# Editing a nanobody against a DICT domain-containing protein

The target is a DICT domain-containing protein from Haloplanus aerogenes: MISRYIEQLAWQHESGRLRSSFQRLSRLDDERGTRDVYRTLGETDLNVHVYGVPDWLPPKTFPGVIHAGYHGEFRSSWFVVFHSEAADARTAALVAERVDTNEWEALWTFDDERVRAVNRYIERSL

The starting nanobody, numbered sequentially along its chain: QVQLQESGGGLVQAGGSLRLSCAASGRTISTYVMGWFRQAPGKEREFVTAIFFNGDFTNYADSVKGRFTISRDNAKNTAYLQMNSLKPEDTAVYYCAGAVEGLFRNPDWYSYWGQGTQVTVSS

Predicted starting complex, target first:
């Protein structure tokens, strides 16, 4: 489980946009906890977006938007990003990028400007 | 403010294990990324590992991956480093550190540091 902290922030707020990558979409079904978390998130007003290599596809009843692809960004990055326009929302991002075969660099931030920039990057690249 | 104190260092034979603790006081660490860094004589402080607020994301230097495990217990306000299969090149002063945000591997983002604990691994 890469980050339940940000998913929990999103769930507590119940609205806004959550973007989560899994490298491989089958991870949504591989772990019992993950499947239950995303089902629970689907019971809110959140706009949930999931990203990954389509080695498996969620059922049509999946409560979020599925972004599938094979290009390098799906394999070389992962993220959990929550943003809301609401003034009382605590936005957050945790983003990791592969920098070498066995090495990852990661950023975490609560800065609204950085979170917005991360979202813009994801929208353009995935 | 947050004050960090490491413990559990010492002398151990190669192949042995040690468990380091980082006890925090003054403020809860529940909203801090906790990291471990180490510094051998004559070398720069290097990243060892870090753990996200609730323990659901960890980052390890390649040199320790598979041998070291970071954990945290927010209720006890403490972070831990389990070090297994120790090698002489693991000999260093180990520092725990805390940060609110930034890059996991970059010590410049960590605002709070312990005084360090010596780990010596003999061959």

Every structure and binding effect described here is predicted by computer, not measured in a lab.

## N54D

Putting aspartate at position 54, in the binder's CDR2, gives a design that scores far below the starting nanobody. N54 only grazes target R4 and Y5, yet with D54 the complex can no longer be modelled with confidence. Such light contact doesn't explain so large a drop, and the starting design remains the incumbent.

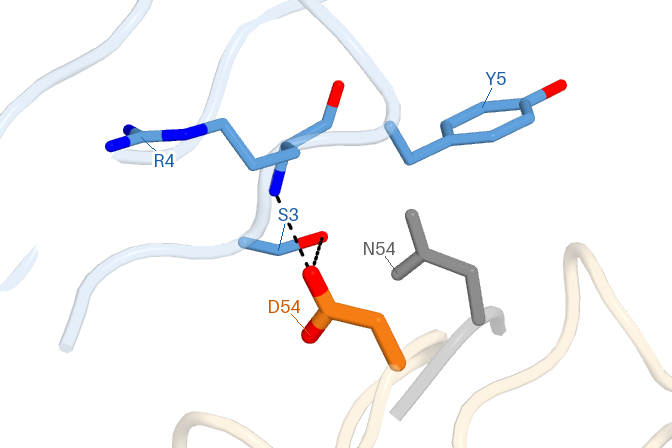
N54D near target S3, R4 and Y5, with the old side chain in gray, the new one in orange and target residues in blue. Dashes in these pictures mark polar contacts in a single prediction; the text follows the consensus of the predictions, so the two can differ.

## S111D

The CDR3 edit S111D scores about level with the incumbent. Neither serine nor aspartate makes lasting contact with the target, which probably explains why the added charge matters so little. The binder keeps S111.

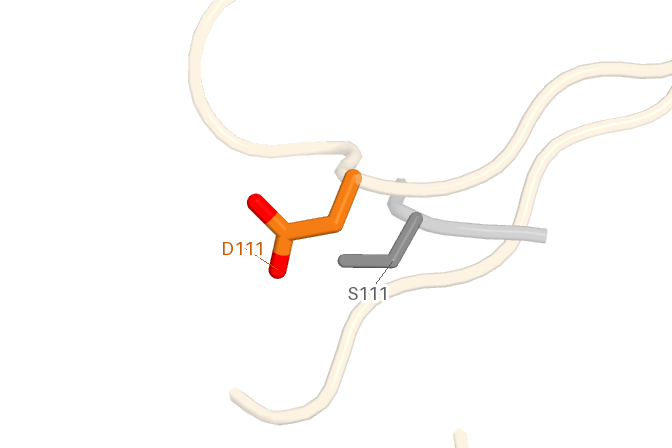
S111D, with no target residue near enough to draw.

## N54K

Back in CDR2, N54K underperforms badly in silico. The faint touch of asparagine on target R4 and Y5 gives way to an uncertain binding pose. Since both charges fail here, simple repulsion from R4 can't be the whole story. Asparagine may help shape the loop, and it stays.

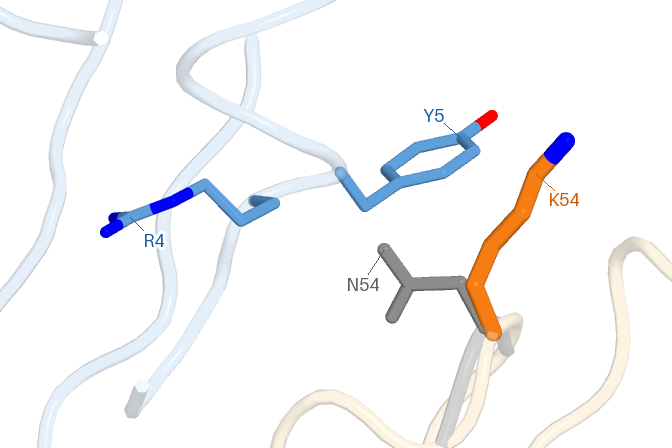
N54K overlaid on the incumbent's pose, beside target R4 and Y5.

## Y110W

Swapping the CDR3 tyrosine for tryptophan, Y110W, leaves the result essentially unchanged. Y110 has no consistent contact with the target, whereas the larger ring reaches target W108. Meanwhile, binder F104 loses touch with target L94. The gain and loss may offset each other, and the edit is not kept.

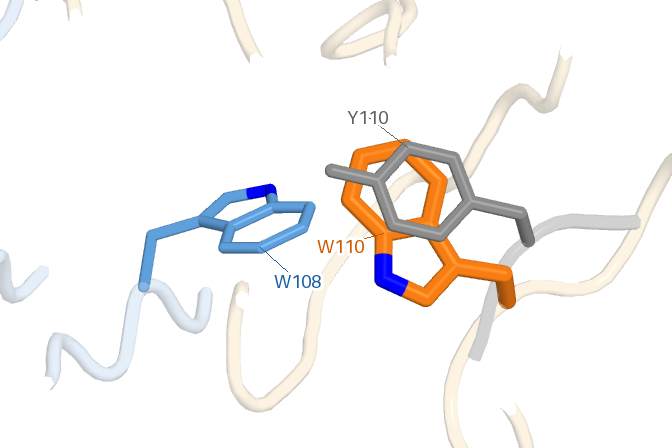
Y110W next to target W108.

## A99G

Near the start of CDR3, A99G outperforms the incumbent in silico. The alanine's methyl group rests against target W108, and glycine hardly reaches that ring. Less contact is not an obvious route to improvement, but removing the methyl may give the ring room or let the loop settle more comfortably. This design becomes the incumbent.

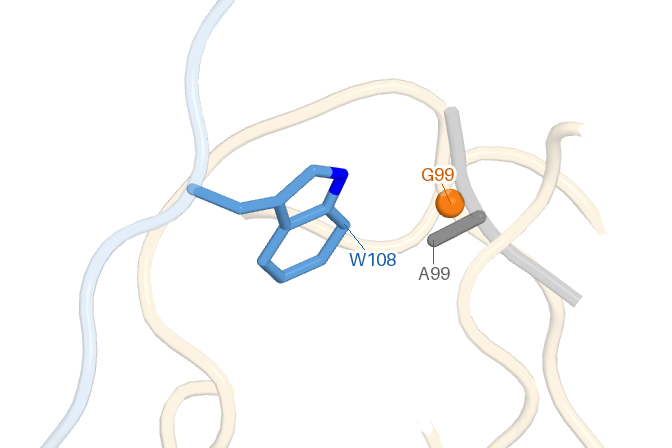
A99G beside target W108.

## R105K

R105K, in CDR3, scores below the new incumbent. The arginine lies along target E103, W104 and E105, forming a salt bridge with E103 and a hydrogen bond to the W104 backbone, while its own backbone bonds to E105. Lysine retains only the bond to W104.

Elsewhere, binder F104 gains contact with target L107, but hydrogen bonds disappear from binder N59, K65 and F104 to target W104, N102 and E105, respectively. Positive charge alone seems insufficient without arginine's broad, flat tip, so R105 stays.

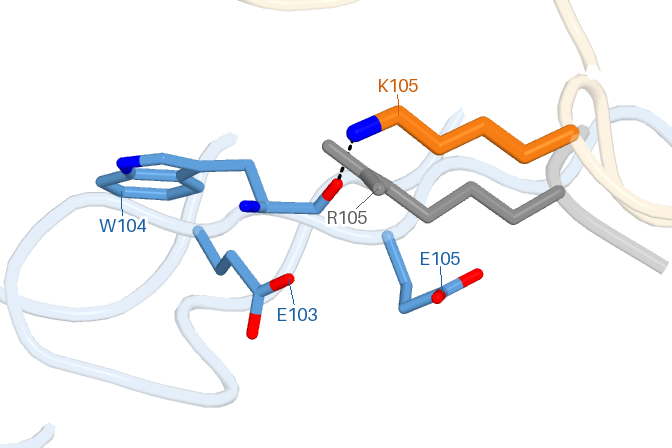
R105K with target E103, W104 and E105.

## L103I

The isomer swap L103I, also in CDR3, underperforms in silico. Leucine spans target E105 and L107, while isoleucine touches only E105. Binder F57 and F104 pick up contacts with target A96 and L107, but the backbones of binder F104 and R105 lose their hydrogen bonds to target E105. Branching closer to the backbone may shift this stretch of loop. The incumbent keeps its leucine.

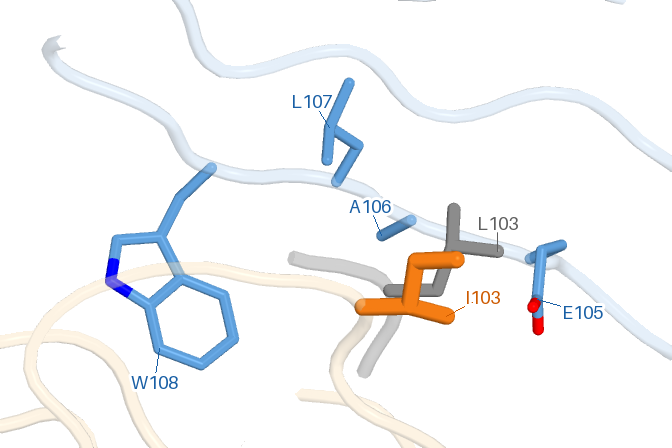
L103I alongside target E105, A106, L107 and W108.

## N59F

With N59F in CDR2, the design falls far below the incumbent. The asparagine hydrogen-bonds to the backbone of target W104, and the phenylalanine version yields no reliable pose. An aromatic ring can't supply that bond and may be too bulky for the space. The edit is dropped.

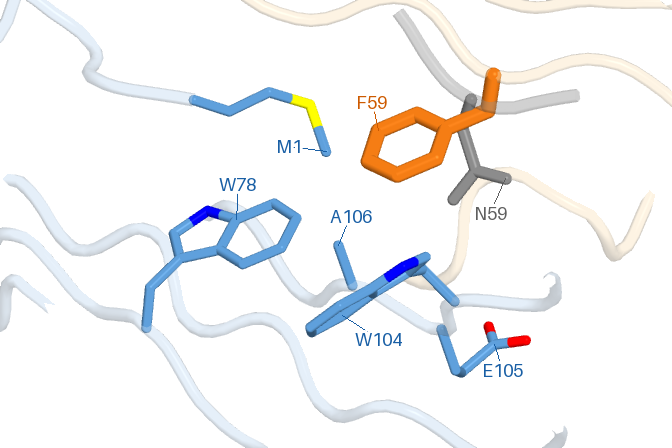
N59F with target M1, W78, W104, E105 and A106.

## L103N

L103N underperforms by a wide margin in silico. Leucine lies against target E105 and L107, but with asparagine at this CDR3 position the binder can't be placed confidently. A polar amide is probably a poor cover for the hydrophobic L107. Together with the isoleucine result, this suggests that both shape and nonpolar character matter, and L103 remains.

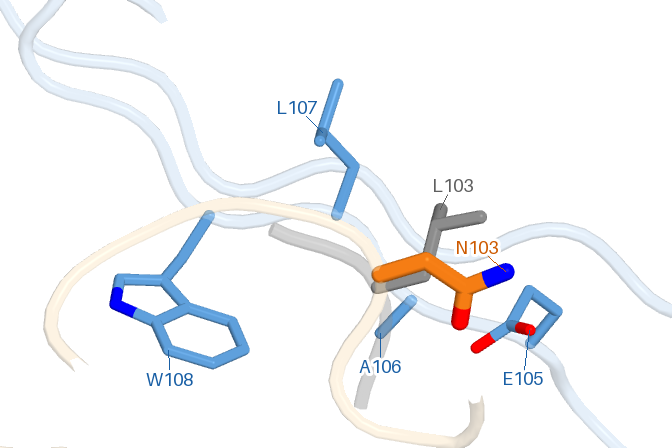
L103N overlaid on the incumbent's pose, near target E105, A106, L107 and W108.

## G102L

Replacing the CDR3 glycine with leucine, G102L, scores far below the incumbent. G102 forms a backbone-to-backbone hydrogen bond with W108 in a target strand, and the leucine design has no dependable pose. With the two main chains so close, this particular side chain may not fit. The edit is discarded.

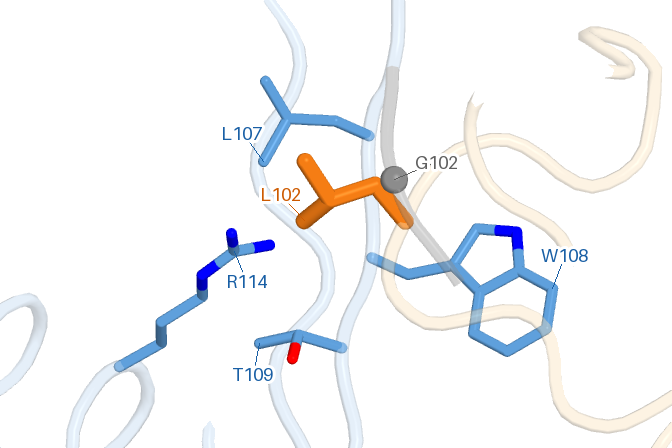
G102L among target L107, W108, T109 and R114.

## G102V

At the same position, G102V scores far above the incumbent. Valine preserves the backbone hydrogen bond to target W108, and the surrounding contacts rearrange. Binder V100 and E101 now rest against target F110, and binder W109 meets target L107. In exchange, binder F53 leaves target F110, while binder E101 and F104 come off target W108.

Valine favors an extended backbone and is less flexible than glycine, so it may steady CDR3 against the target strand while being compact enough to fit where leucine apparently can't. The new incumbent carries both A99G and G102V.

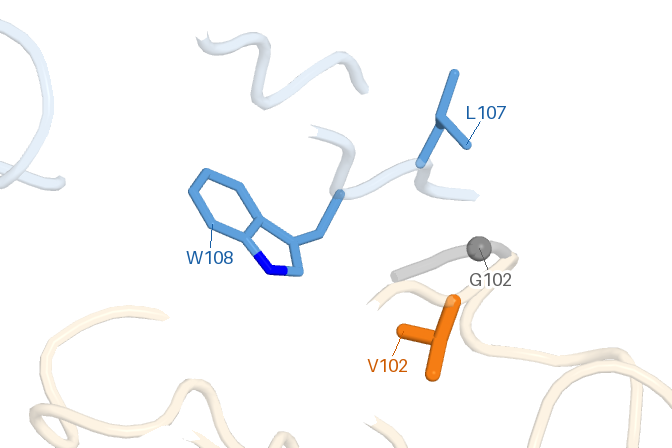
G102V beside target L107 and W108.

## F53P

In CDR2, F53P heavily underperforms the incumbent in silico. The phenylalanine sits against the aromatic rings of target Y5 and W108, and with proline the binder's placement becomes uncertain. Proline both removes the aromatic surface and constrains the backbone, so either effect could be responsible. F53 is retained.

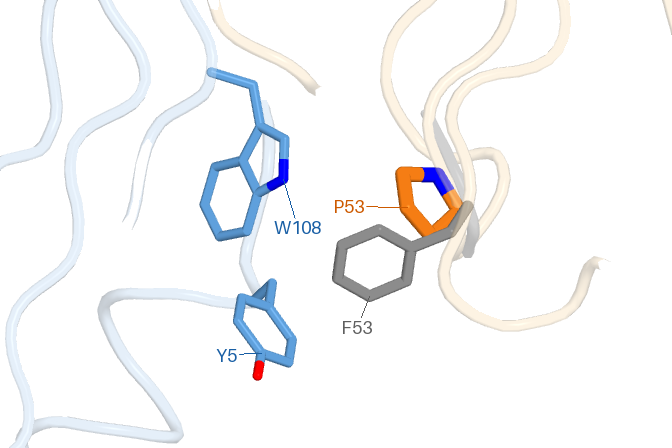
F53P overlaid on the incumbent's pose, with target Y5 and W108.

## E101D

Shortening the CDR3 glutamate with E101D puts the design far below the incumbent. E101 lies against target T109 and F110, hydrogen-bonds to T109 and the backbones of F110 and D111, and forms a salt bridge with R114. Aspartate keeps those hydrogen bonds and adds a backbone bond to W108, but loses the salt bridge and the F110 packing.

Binder T31 gains contacts with target W108 and F110, and binder F57 with target A96, while binder F52 and D56 lose target Y5 and S3, respectively. The shorter acid seems unable to reach R114 while holding its other partners, and the new contacts don't compensate. E101 stays.

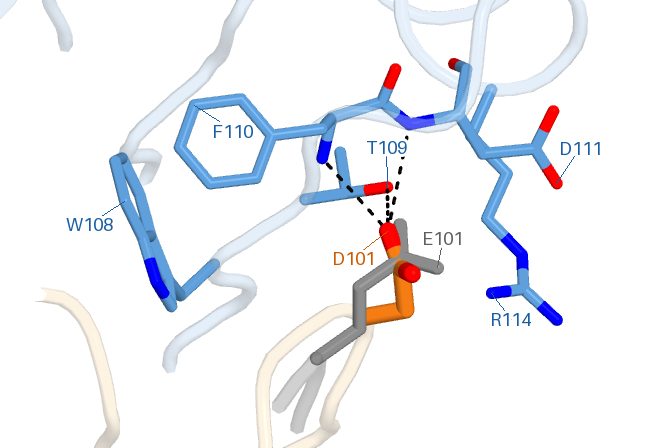
E101D with target W108, T109, F110, D111 and R114.

## R105V

R105V also scores far below the incumbent. In the current design, this CDR3 arginine forms a salt bridge with target E103, leans on E105 and bonds to it through its own backbone. With valine, no trustworthy pose emerges. Valine lacks both the reach and the charge to engage this acidic patch, which may be why it costs more than lysine did. Arginine is kept.

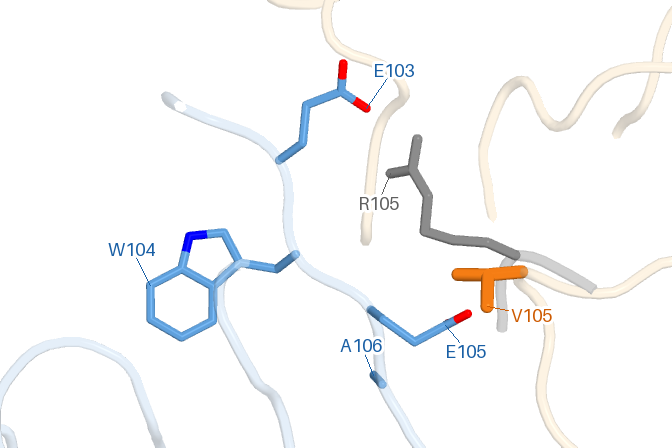
R105V overlaid on the incumbent's pose, by target E103, W104, E105 and A106.

## F52M

The CDR2 edit F52M performs about as well as the incumbent in silico. Phenylalanine touches target Y5, L94 and W108, while methionine holds on to W108 alone. A flexible hydrophobic side chain appears to be enough here, perhaps because binder F53 and F57 also cover Y5 and L94. With no clear gain, F52 stays.

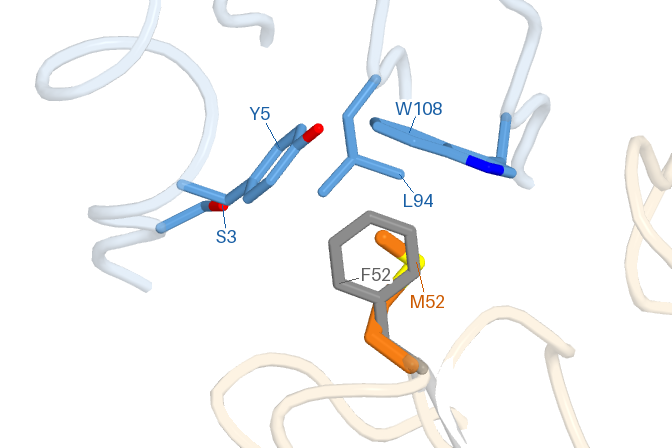
F52M among target S3, Y5, L94 and W108.

## L103K

Lysine at CDR3 position 103, L103K, underperforms in silico. Where leucine sits against target E105 and L107, lysine merely brushes E105, A106 and L107, and it forms no salt bridge with the glutamate. Binder F52 gains contact with target S3, and binder F57 loses target M1. As with the other replacements here, the likely cost is leucine's snug nonpolar fit. The incumbent stands.

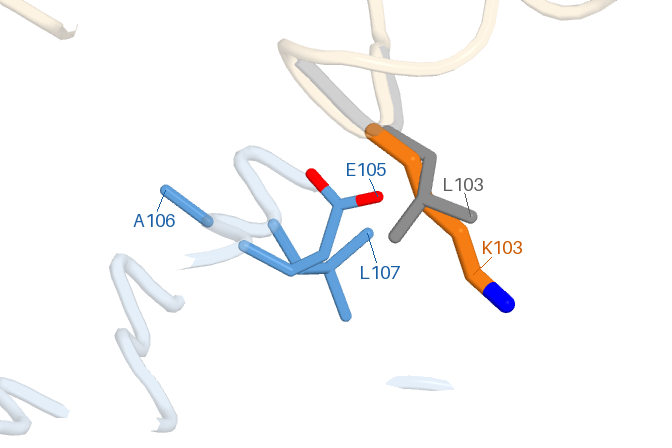
L103K near target E105, A106 and L107.

## E101K

Reversing the charge in CDR3 with E101K scores far below the incumbent. Glutamate ties together target T109, F110, D111 and R114, whereas the lysine design can't be confidently positioned. Lysine can't accept hydrogen bonds as a carboxylate does, and it would bring positive charge toward R114. Given the aspartate result, the site seems to need both glutamate's charge and its length. The edit is dropped.

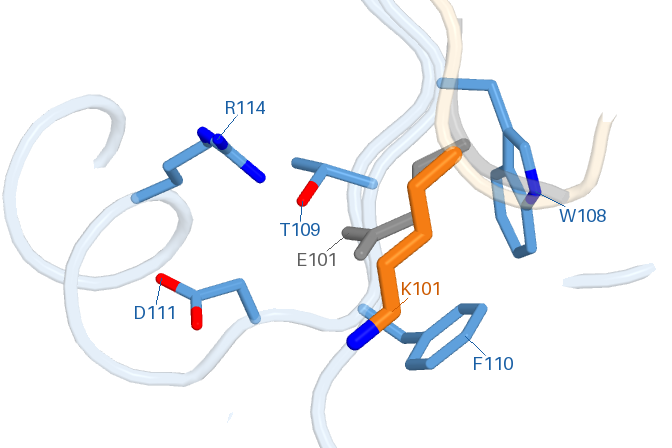
E101K overlaid on the incumbent's pose, with target W108, T109, F110, D111 and R114.

## V102I

V102I, which adds a single carbon to this CDR3 side chain, underperforms sharply in silico. Valine's backbone bonds to that of target W108, but isoleucine leaves the binding pose unresolved. Both residues branch next to the backbone, so size is the likelier culprit. Glycine and valine seem to fit, while leucine and isoleucine appear too large. V102 stays.

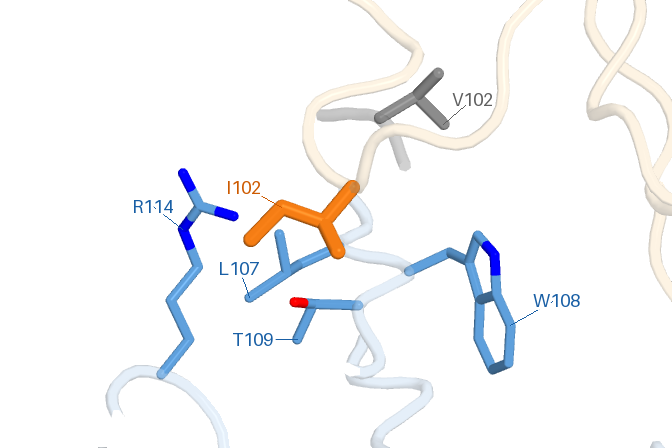
V102I overlaid on the incumbent's pose, beside target L107, W108, T109 and R114.

## The final design

The best design overall combines A99G and G102V. It scores far above the starting nanobody, and its interface is predicted with confidence.

Its sequence is: QVQLQESGGGLVQAGGSLRLSCAASGRTISTYVMGWFRQAPGKEREFVTAIFFNGDFTNYADSVKGRFTISRDNAKNTAYLQMNSLKPEDTAVYYCAGGVEVLFRNPDWYSYWGQGTQVTVSS

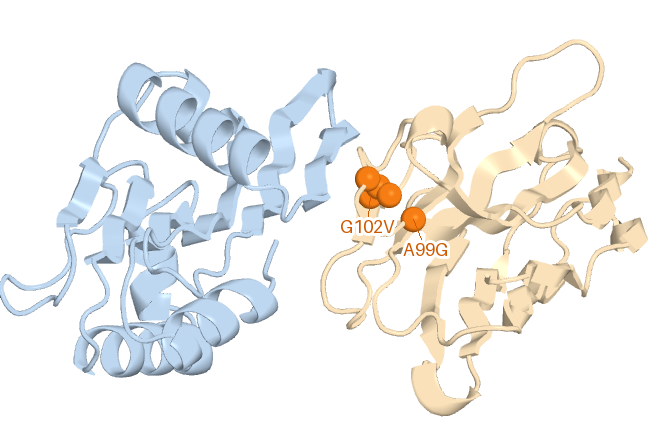
The final complex, with the target in pale blue, the binder in pale orange and the side chains changed from the start shown as orange spheres.

## What this target wants from a binder

The predictions favor a CDR3 that runs along the target strand containing A106 and W108, held by backbone hydrogen bonds from binder V100, V102 and F104. Valine is the best residue tried at position 102, and glycine beats alanine at 99. Leucine at 103 covers target E105 and L107 better than isoleucine, asparagine or lysine.

Charged residues anchor either end of this stretch. The models prefer glutamate at binder position 101, reaching target R114 and the backbone of F110 and D111, and arginine at 105, facing target E103 and E105.

The predicted hydrophobic core gathers binder V33, F52, F53, F57 and F104 around target Y5, W78, L94, A106 and W108. Methionine is tolerated at 52, although V33, F57 and F104 were never varied. In CDR2, the predictions also favor keeping asparagine at 54 and at 59, where it bonds to the backbone of target W104. The edits at binder positions 110 and 111 make little difference.

The changes to avoid, on this computed evidence, are a charge at 54, proline at 53, a bulky ring at 59 and side chains larger than valine at 102. Even conservative swaps are risky at 101, 103 and 105, where length and shape appear to matter along with chemistry.